The surface that the binder covered was a patch of helices and loops, with hydrophobic side chains at its center and charged ones around the rim. It belonged to the transcriptional repressor DicA from Oligella urethralis, and the binder was a three-helix miniprotein of 72 residues. Nothing here was measured in a lab: every structure and every effect came from computational prediction.

The target sequence was: MYYLAMDTLSNRIKLKLEERGFKQVDLANATGVSTAAVNKWITGNTKNLKSENLIAISKFLDVSIQWLVTGKDNPIPIWPFKKVSTEDLNSLPPDALQDIEDFVLFKLSRLKSKD

The starting binder, our first lead, was: DEEDEEEEQERNIRLALMYEQGMRRGKSRGASKEARERFERKMFSLLKQYNESKDPSIIFLIYLLAKIEFAQ

Co-folded model of the target and the binder:
């Protein structure tokens, strides 16, 4: 079988299912989704794959999320924002950095108190 | 729009990786099973809130939680 992108997320999920002898229904049960959704994932349509799904897939297949996504298990630094870079933050004047820090601390205090 | 769908997929991947980073650090630092489960519950709560609202400030909270939990 010929695949142009054997290193994709979809292909790695399919590979591990086959390697471990699991059926698509087993993954569907483990992730709490329909077998139709699993079939979409392994045939190249991962646009609707949410973070919780990826976590559940990782646990079921006993592989790291990093490996599923990149094909490699080495840690990669993660920056969560697309429109703001670390250099953008580093370029801010001190008073703007302080405002951002205060907002972050405020959000963190609310998150911890809800626990 | 295909570009919006790719951006959303990329964002979901980033959020899942943040979860994994925090769980790995908790395990390597010897955090109790209860502490790791508490972190996991907080992360899943934020992920659910993000999926419902798409509020980008929740992404920042997820990043911070993933970076600071078990740091000390």
């Amino acid at each position: 079988m010929y695949y142009l992108a054997m290193d994709t997320l979809s292909n790695r999920i399919k590979l591990k299912l086959e390697e471990r002898g699991f059926k698509q229904v087993d993954l569907a049960n483990a992730t709490g989704v329909s077998t139709a959704a699993v079939n979409k994932w392994i045939t190249g349509n991962t646009k609707n794959l949410k973070s919780e799904n990826l976590i559940a897939i990782s646990k079921f297949l006993d592989v790291s999320i990093q490996w599923l996504v990149t094909g490699k298990d080495n840690p990669i630094p993660i920056w969560p924002f697309k429109k703001v870079s670390t250099e953008d933050l580093n370029s801010l004047p001190p008073d703007a950095l302080q405002d951002i820090e205060d907002f972050v601390l405020f959000k963190l205090s609310r998150l911890k108190s809800k626990d | 729009d295909e570009e919006d769908e790719e951006e959303e997929q990329e964002r979901n991947i980033r959020l899942a990786l943040m979860y994994e980073q925090g769980m790995r650090r908790g395990k390597s630092r010897g955090a109790s099973k209860e502490a790791r489960e508490r972190f996991e519950r907080k992360m899943f709560s934020l992920l659910k809130q993000y999926n419902e609202s798409k509020d980008p400030s929740i992404i920042f909270l997820i990043y911070l939680l993933a970076k600071i939990e078990f740091a000390q």

Each mutant was made from the current lead, meaning the best design up to that point, and compared with it.

We began in the binder's first helix with L15->I, predicted to be a stronger hit than the starting design. The leucine had only grazed the target's S51, whereas isoleucine packed against it, perhaps because its branch lies closer to the backbone. Binder L17 also reached target I76, while binder R24 lost a salt bridge to target D73. This mutant became the current lead.

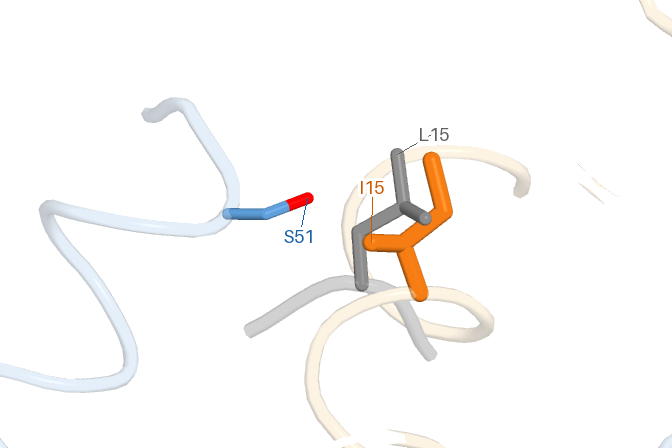
L15->I beside target S51, with the old side chain in gray, the new one in orange and the target in blue. These views use one predicted model apiece and draw its polar contacts as dashes; the text goes by what most predictions agree on, which may be fewer bonds.

The F60->V mutant, in the third helix, was predicted to bind less strongly. The phenylalanine had rested on the target's F81 and V104, and valine kept no steady contact. Presumably it was too short to reach that hydrophobic pair.

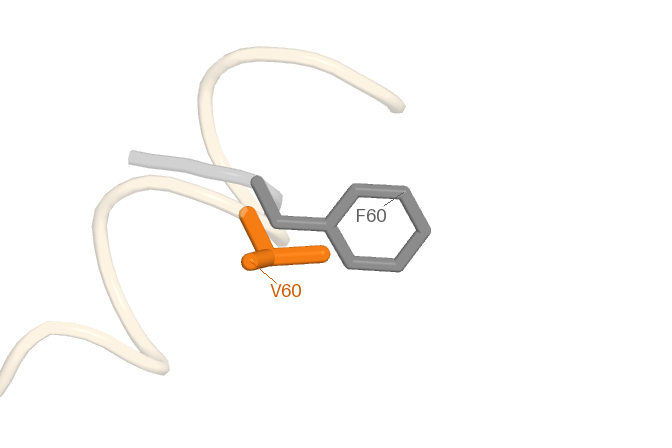
F60->V, with the old binder laid onto the new pose and no target residue near enough to draw.

The E40->Q mutant was built on the same lead, and toward the target it was the weaker binder in the prediction. This second-helix glutamate had formed a salt bridge with target K59. Glutamine, similar in size but neutral, lost it, and binder Y19's hydrogen bond to the same lysine went too. The charge seemed to matter.

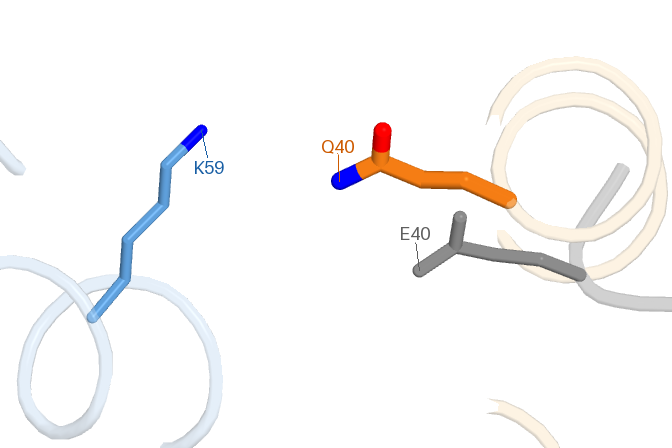
E40->Q with target K59.

The binder with Q9->D and D55->E was predicted to be a far weaker hit than the current lead. In the first helix, Q9 had hydrogen-bonded to target T46, while the shorter aspartate bonded to the backbone of target N48 instead. Binder position 55, in a loop, had no steady contact either way. That made position 9 the likelier cause, though the two were not separated.

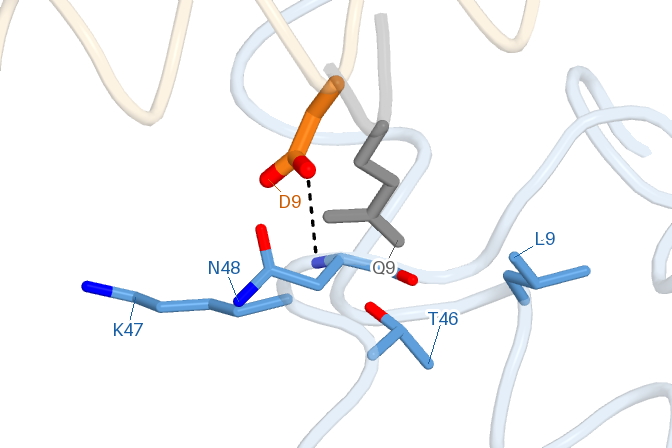
Q9->D among target L9, T46, K47 and N48.

The L47->K mutant was expected to bind much less strongly. From the second helix, the leucine had packed on target S51 and E52, and with lysine the model could not place the binder reliably. A lysine near a glutamate may sound attractive, but one plausible reading is that this spot was too enclosed for a charge.

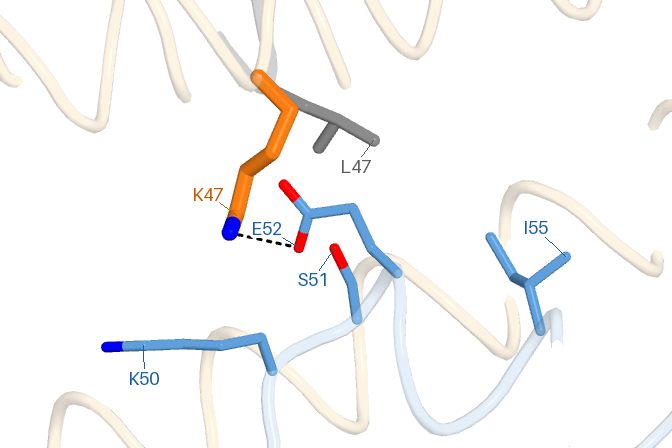
L47->K near target K50, S51, E52 and I55.

We then came to A16->W, in the first helix, which was computed to be by far the weaker binder. The alanine had nestled against target S51, L54 and I65, and the mutant had no dependable pose. Most likely a space that suited a methyl group could not hold an indole ring.

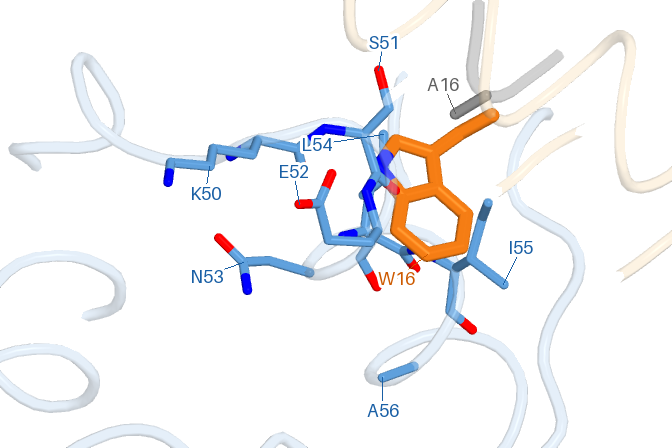
A16->W laid onto the earlier design's pose, with target residues K50 through A56.

Combining Y19->I, F44->L and I58->L gave a much weaker predicted hit. The tyrosine had packed on target I55 and hydrogen-bonded to K59, and isoleucine kept only the packing. Binder F44 had covered target E52 and I55, while leucine reached only E52. Binder position 58 had no steady contact before or after, and the pose shifted. Trimming two aromatic rings around target I55 may have been costly, but no single replacement could be blamed.

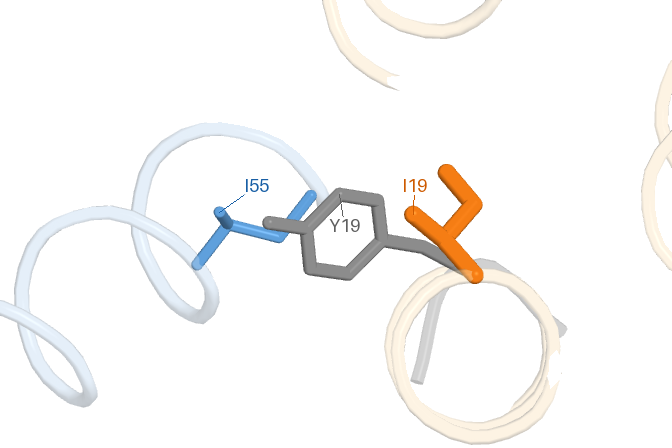
Y19->I beside target I55, with the old binder laid onto the new pose.

The R24->Q mutant was predicted to bind about as strongly as the current lead. This first-helix arginine had only brushed target S64, and glutamine made no steady contact, so there was apparently little to lose. The lead stayed as it was.

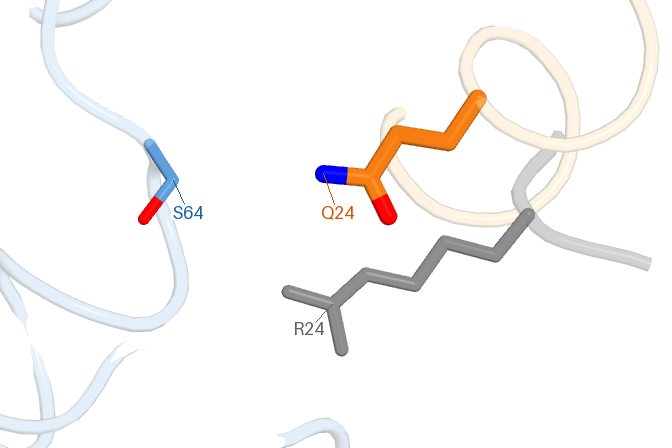
R24->Q near target S64.

The K48->Y mutant was built in the second helix, and toward the target it was modelled as the stronger binder. The lysine had made no steady contact, but tyrosine packed on target E52. A ring can lie along the carbon stem of a glutamate, and that added surface may explain the gain, even as binder L17 lost touch with target I76. We carried Y48 forward.

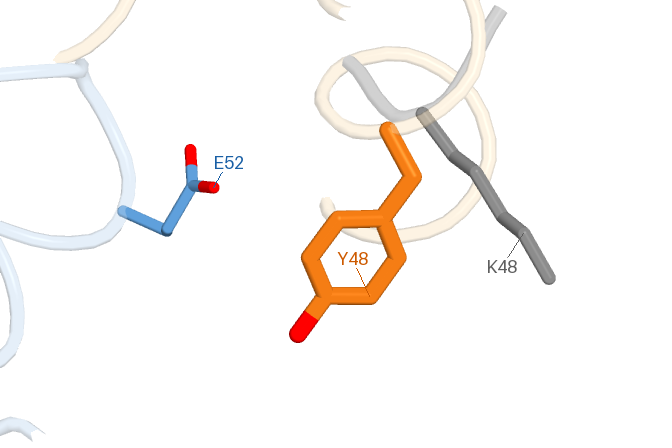
K48->Y with target E52.

The binder with N12->F, R24->N and R25->L, all in the first helix, was predicted to be a stronger hit than the current lead. Phenylalanine packed on target K50, as asparagine had, and its backbone hydrogen-bonded to target S51. A broad ring suits the long carbon chain of a lysine. Neither N24 nor L25 of the binder held a steady contact. The credit belonged to the three together, and all three entered the lead.

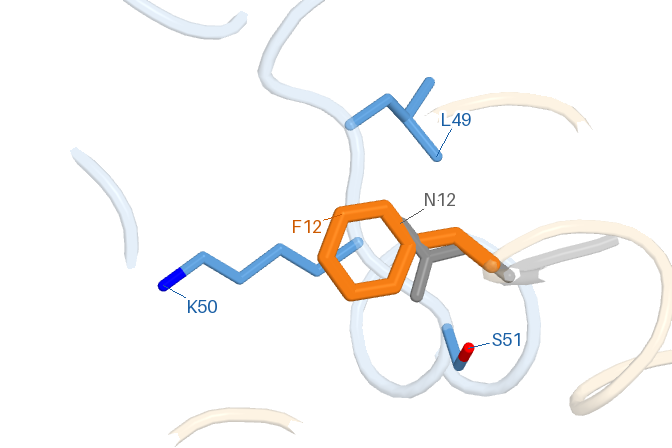
N12->F with target L49, K50 and S51.

The Q9->L mutant was computed to bind less strongly. The glutamine had made hydrogen bonds to target T46, including its backbone. Leucine could make none with its side chain, and packed on target M6 and L49 instead. Evidently the new hydrophobic contacts did not repay the polar ones.

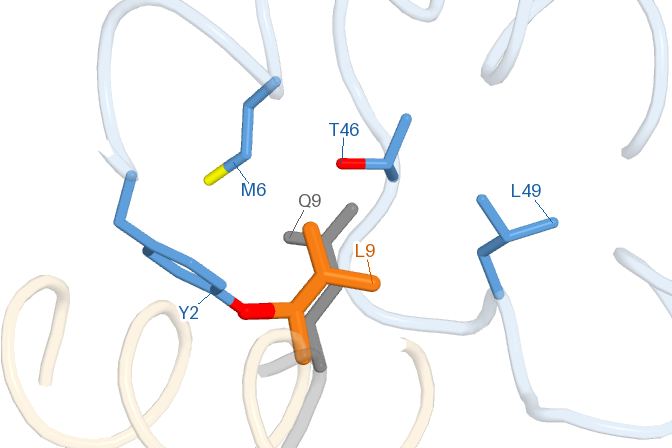
Q9->L among target Y2, M6, T46 and L49.

The mutant pairing I15->N with F60->M was, by prediction, much the weaker binder. Asparagine only skimmed target S51, where isoleucine had packed. Methionine kept target F81 but exchanged V104 for W79. The pose shifted, and binder M18 and Y63 both came off target P80. Either replacement could have loosened the fit.

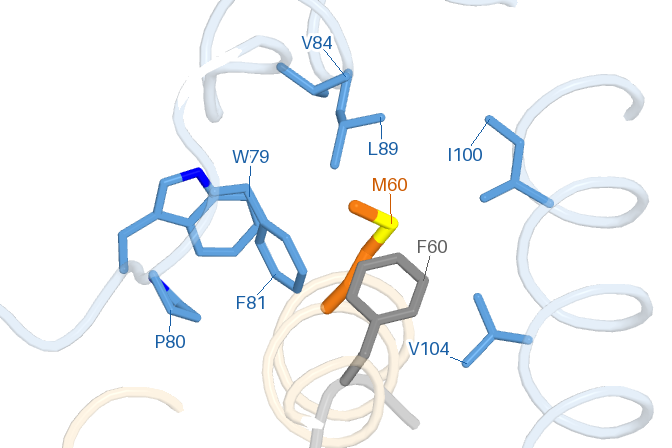
F60->M with target residues including W79, P80, F81 and V104.

With M18->W, L47->S and I59->F, the binder was predicted to be a far weaker hit. Binder M18 had lain on target I78 and P80, binder I59 on P80, and binder L47 on S51 and E52. The mutant could not be positioned with any confidence. Crowding at the proline and a small polar residue at binder position 47 were both possible causes.

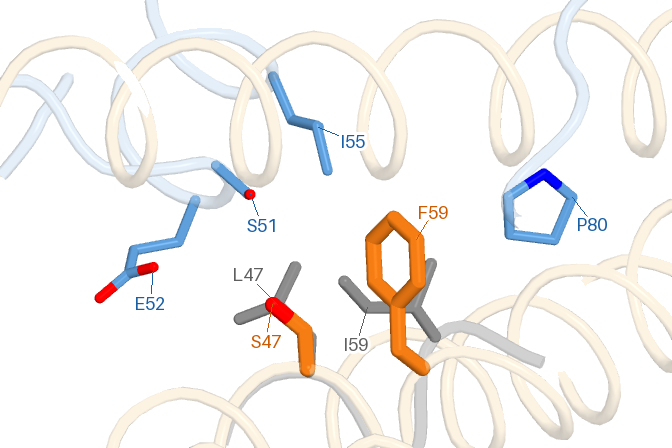
L47->S and I59->F laid onto the earlier design's pose, with target S51, E52, I55 and P80.

The E20->D mutant was expected to bind much less strongly. From the first helix, the glutamate had packed on target S64 and I65 and hydrogen-bonded to the backbone of I65 and Q66. Aspartate retained only the packing on I65. The charge was unchanged and the side chain just one carbon shorter, so reach appeared to be the issue.

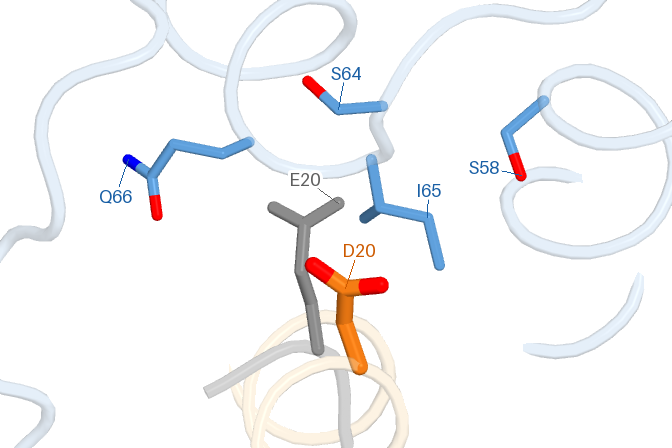
E20->D with target S58, S64, I65 and Q66.

The mutant carrying I13->H, L46->I and F60->Y was built from the current lead, and was computed to be the far weaker binder. Histidine kept isoleucine's contacts with target L54 and V69, but brought polarity to a hydrophobic spot. Binder I46 newly touched target L108, and tyrosine kept target F81 while trading V104 for P80. Elsewhere, binder Q9 lost its bond to the backbone of target T46, and binder Y48 left target E52. Other contacts formed, so the picture was mixed and singled out no one replacement.

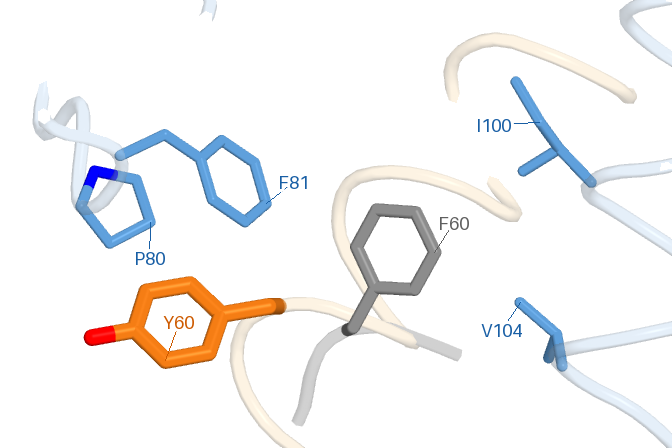
F60->Y with target P80, F81, I100 and V104.

The binder with L47->I and Y63->D was predicted to be a stronger hit than the current lead. Isoleucine only lightly touched target S51, E52 and I55, where leucine had packed on the first two. In the third helix, aspartate gave up the tyrosine's contact with target P80. The pose shifted, and binder L17 and M18 left target I78. These contacts did not explain the gain, but both replacements went into the lead.

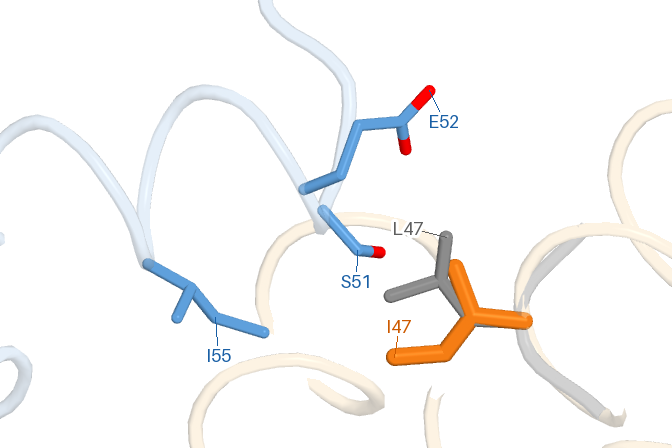
L47->I near target S51, E52 and I55, with the old binder laid onto the new pose.

The mutant with F12->N, Y19->I and E20->Q was predicted to bind far less strongly. These first-helix positions had held target K50, I55 and the S64 to Q66 stretch, respectively, and no trustworthy pose emerged. Glutamine has glutamate's length, but lacks the charge that favors binding to backbone amides. That may have contributed, though it was never tested alone.

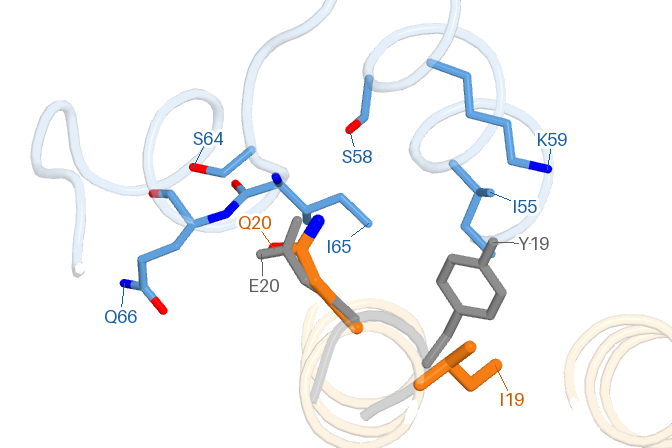
E20->Q and Y19->I laid onto the earlier design's pose, with target residues including I55, K59, S64, I65 and Q66.

The Q9->N and F12->K mutant came from the same lead, and was expected to be much the weaker binder. The shorter asparagine lost the hydrogen bonds to target T46. Lysine kept the backbone bond to target S51 and found the backbone of target K47, but no longer packed on K50. Lost reach and a positive charge beside target lysines could each have played a part.

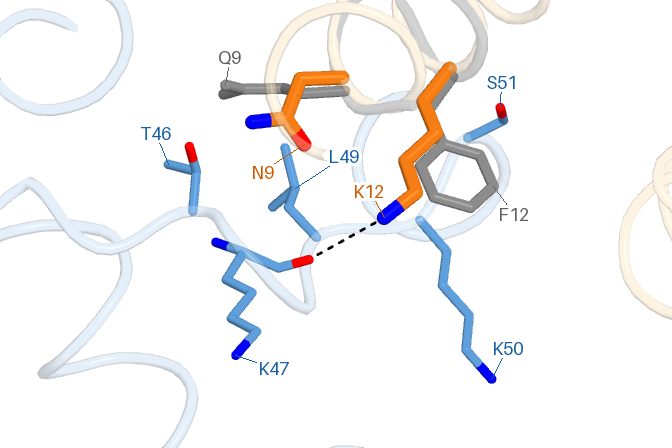
F12->K and Q9->N with target T46, K47, L49, K50 and S51.

The binder with Y19->L was a weaker predicted hit than the current lead. Leucine packed on target I55, just as tyrosine had, so the contacts offered no clear reason. The broader ring may simply have covered that surface better.

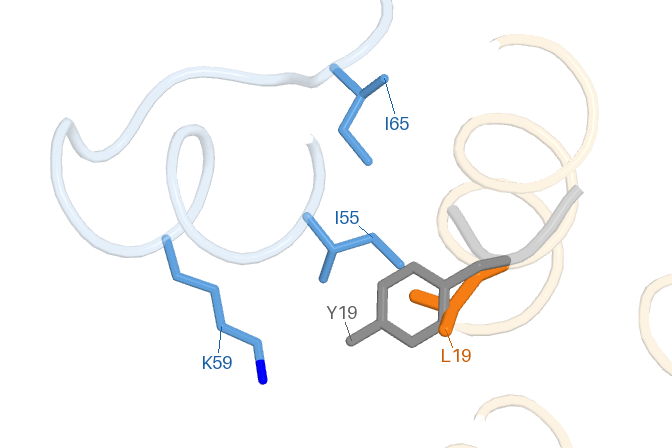
Y19->L with target I55, K59 and I65.

The best design overall was therefore the lead carrying N12->F, L15->I, R24->N, R25->L, L47->I, K48->Y and Y63->D. It was predicted to bind far more strongly than the start, with a confidently modelled interface.

Its sequence was: DEEDEEEEQERFIRIALMYEQGMNLGKSRGASKEARERFERKMFSLIYQYNESKDPSIIFLIDLLAKIEFAQ

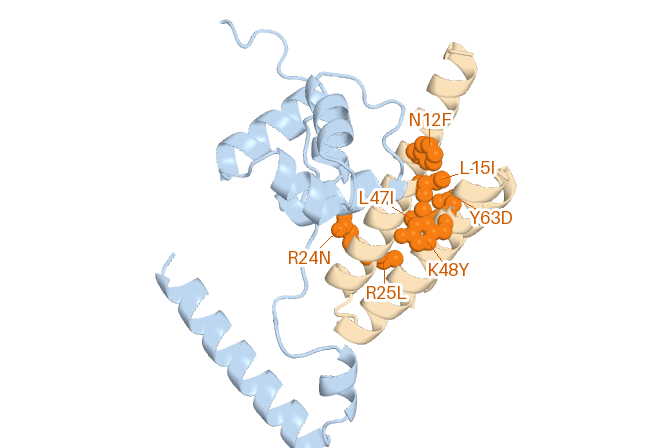
The final complex, with the target in pale blue, the binder in pale orange and the side chains that differ from the start as orange spheres.

So what did this target want? The predictions favored a first helix fitted closely over the target's S51, L54, I55, I65 and V69. On the binder, that meant a small A16, hydrophobic I13, I15 and L17, and an aromatic Y19. They also favored polar side chains with enough reach: binder Q9 for target T46, binder E20 for the backbone of target I65 and Q66, and an acidic binder E40 for target K59.

Around that core, the best design laid binder F12 on target K50, binder F44 on target E52 and I55, and binder Y48 on target E52, to which binder N51 also hydrogen-bonded. Every mutant that changed binder F60 fared worse, although that residue had no steady contact in the final pose. For the binder, the predictions argued against bulk at 16, a shorter acid at 20, a neutral amide at 40, lysine at 47, leucine at 9 or 19, and valine at 60.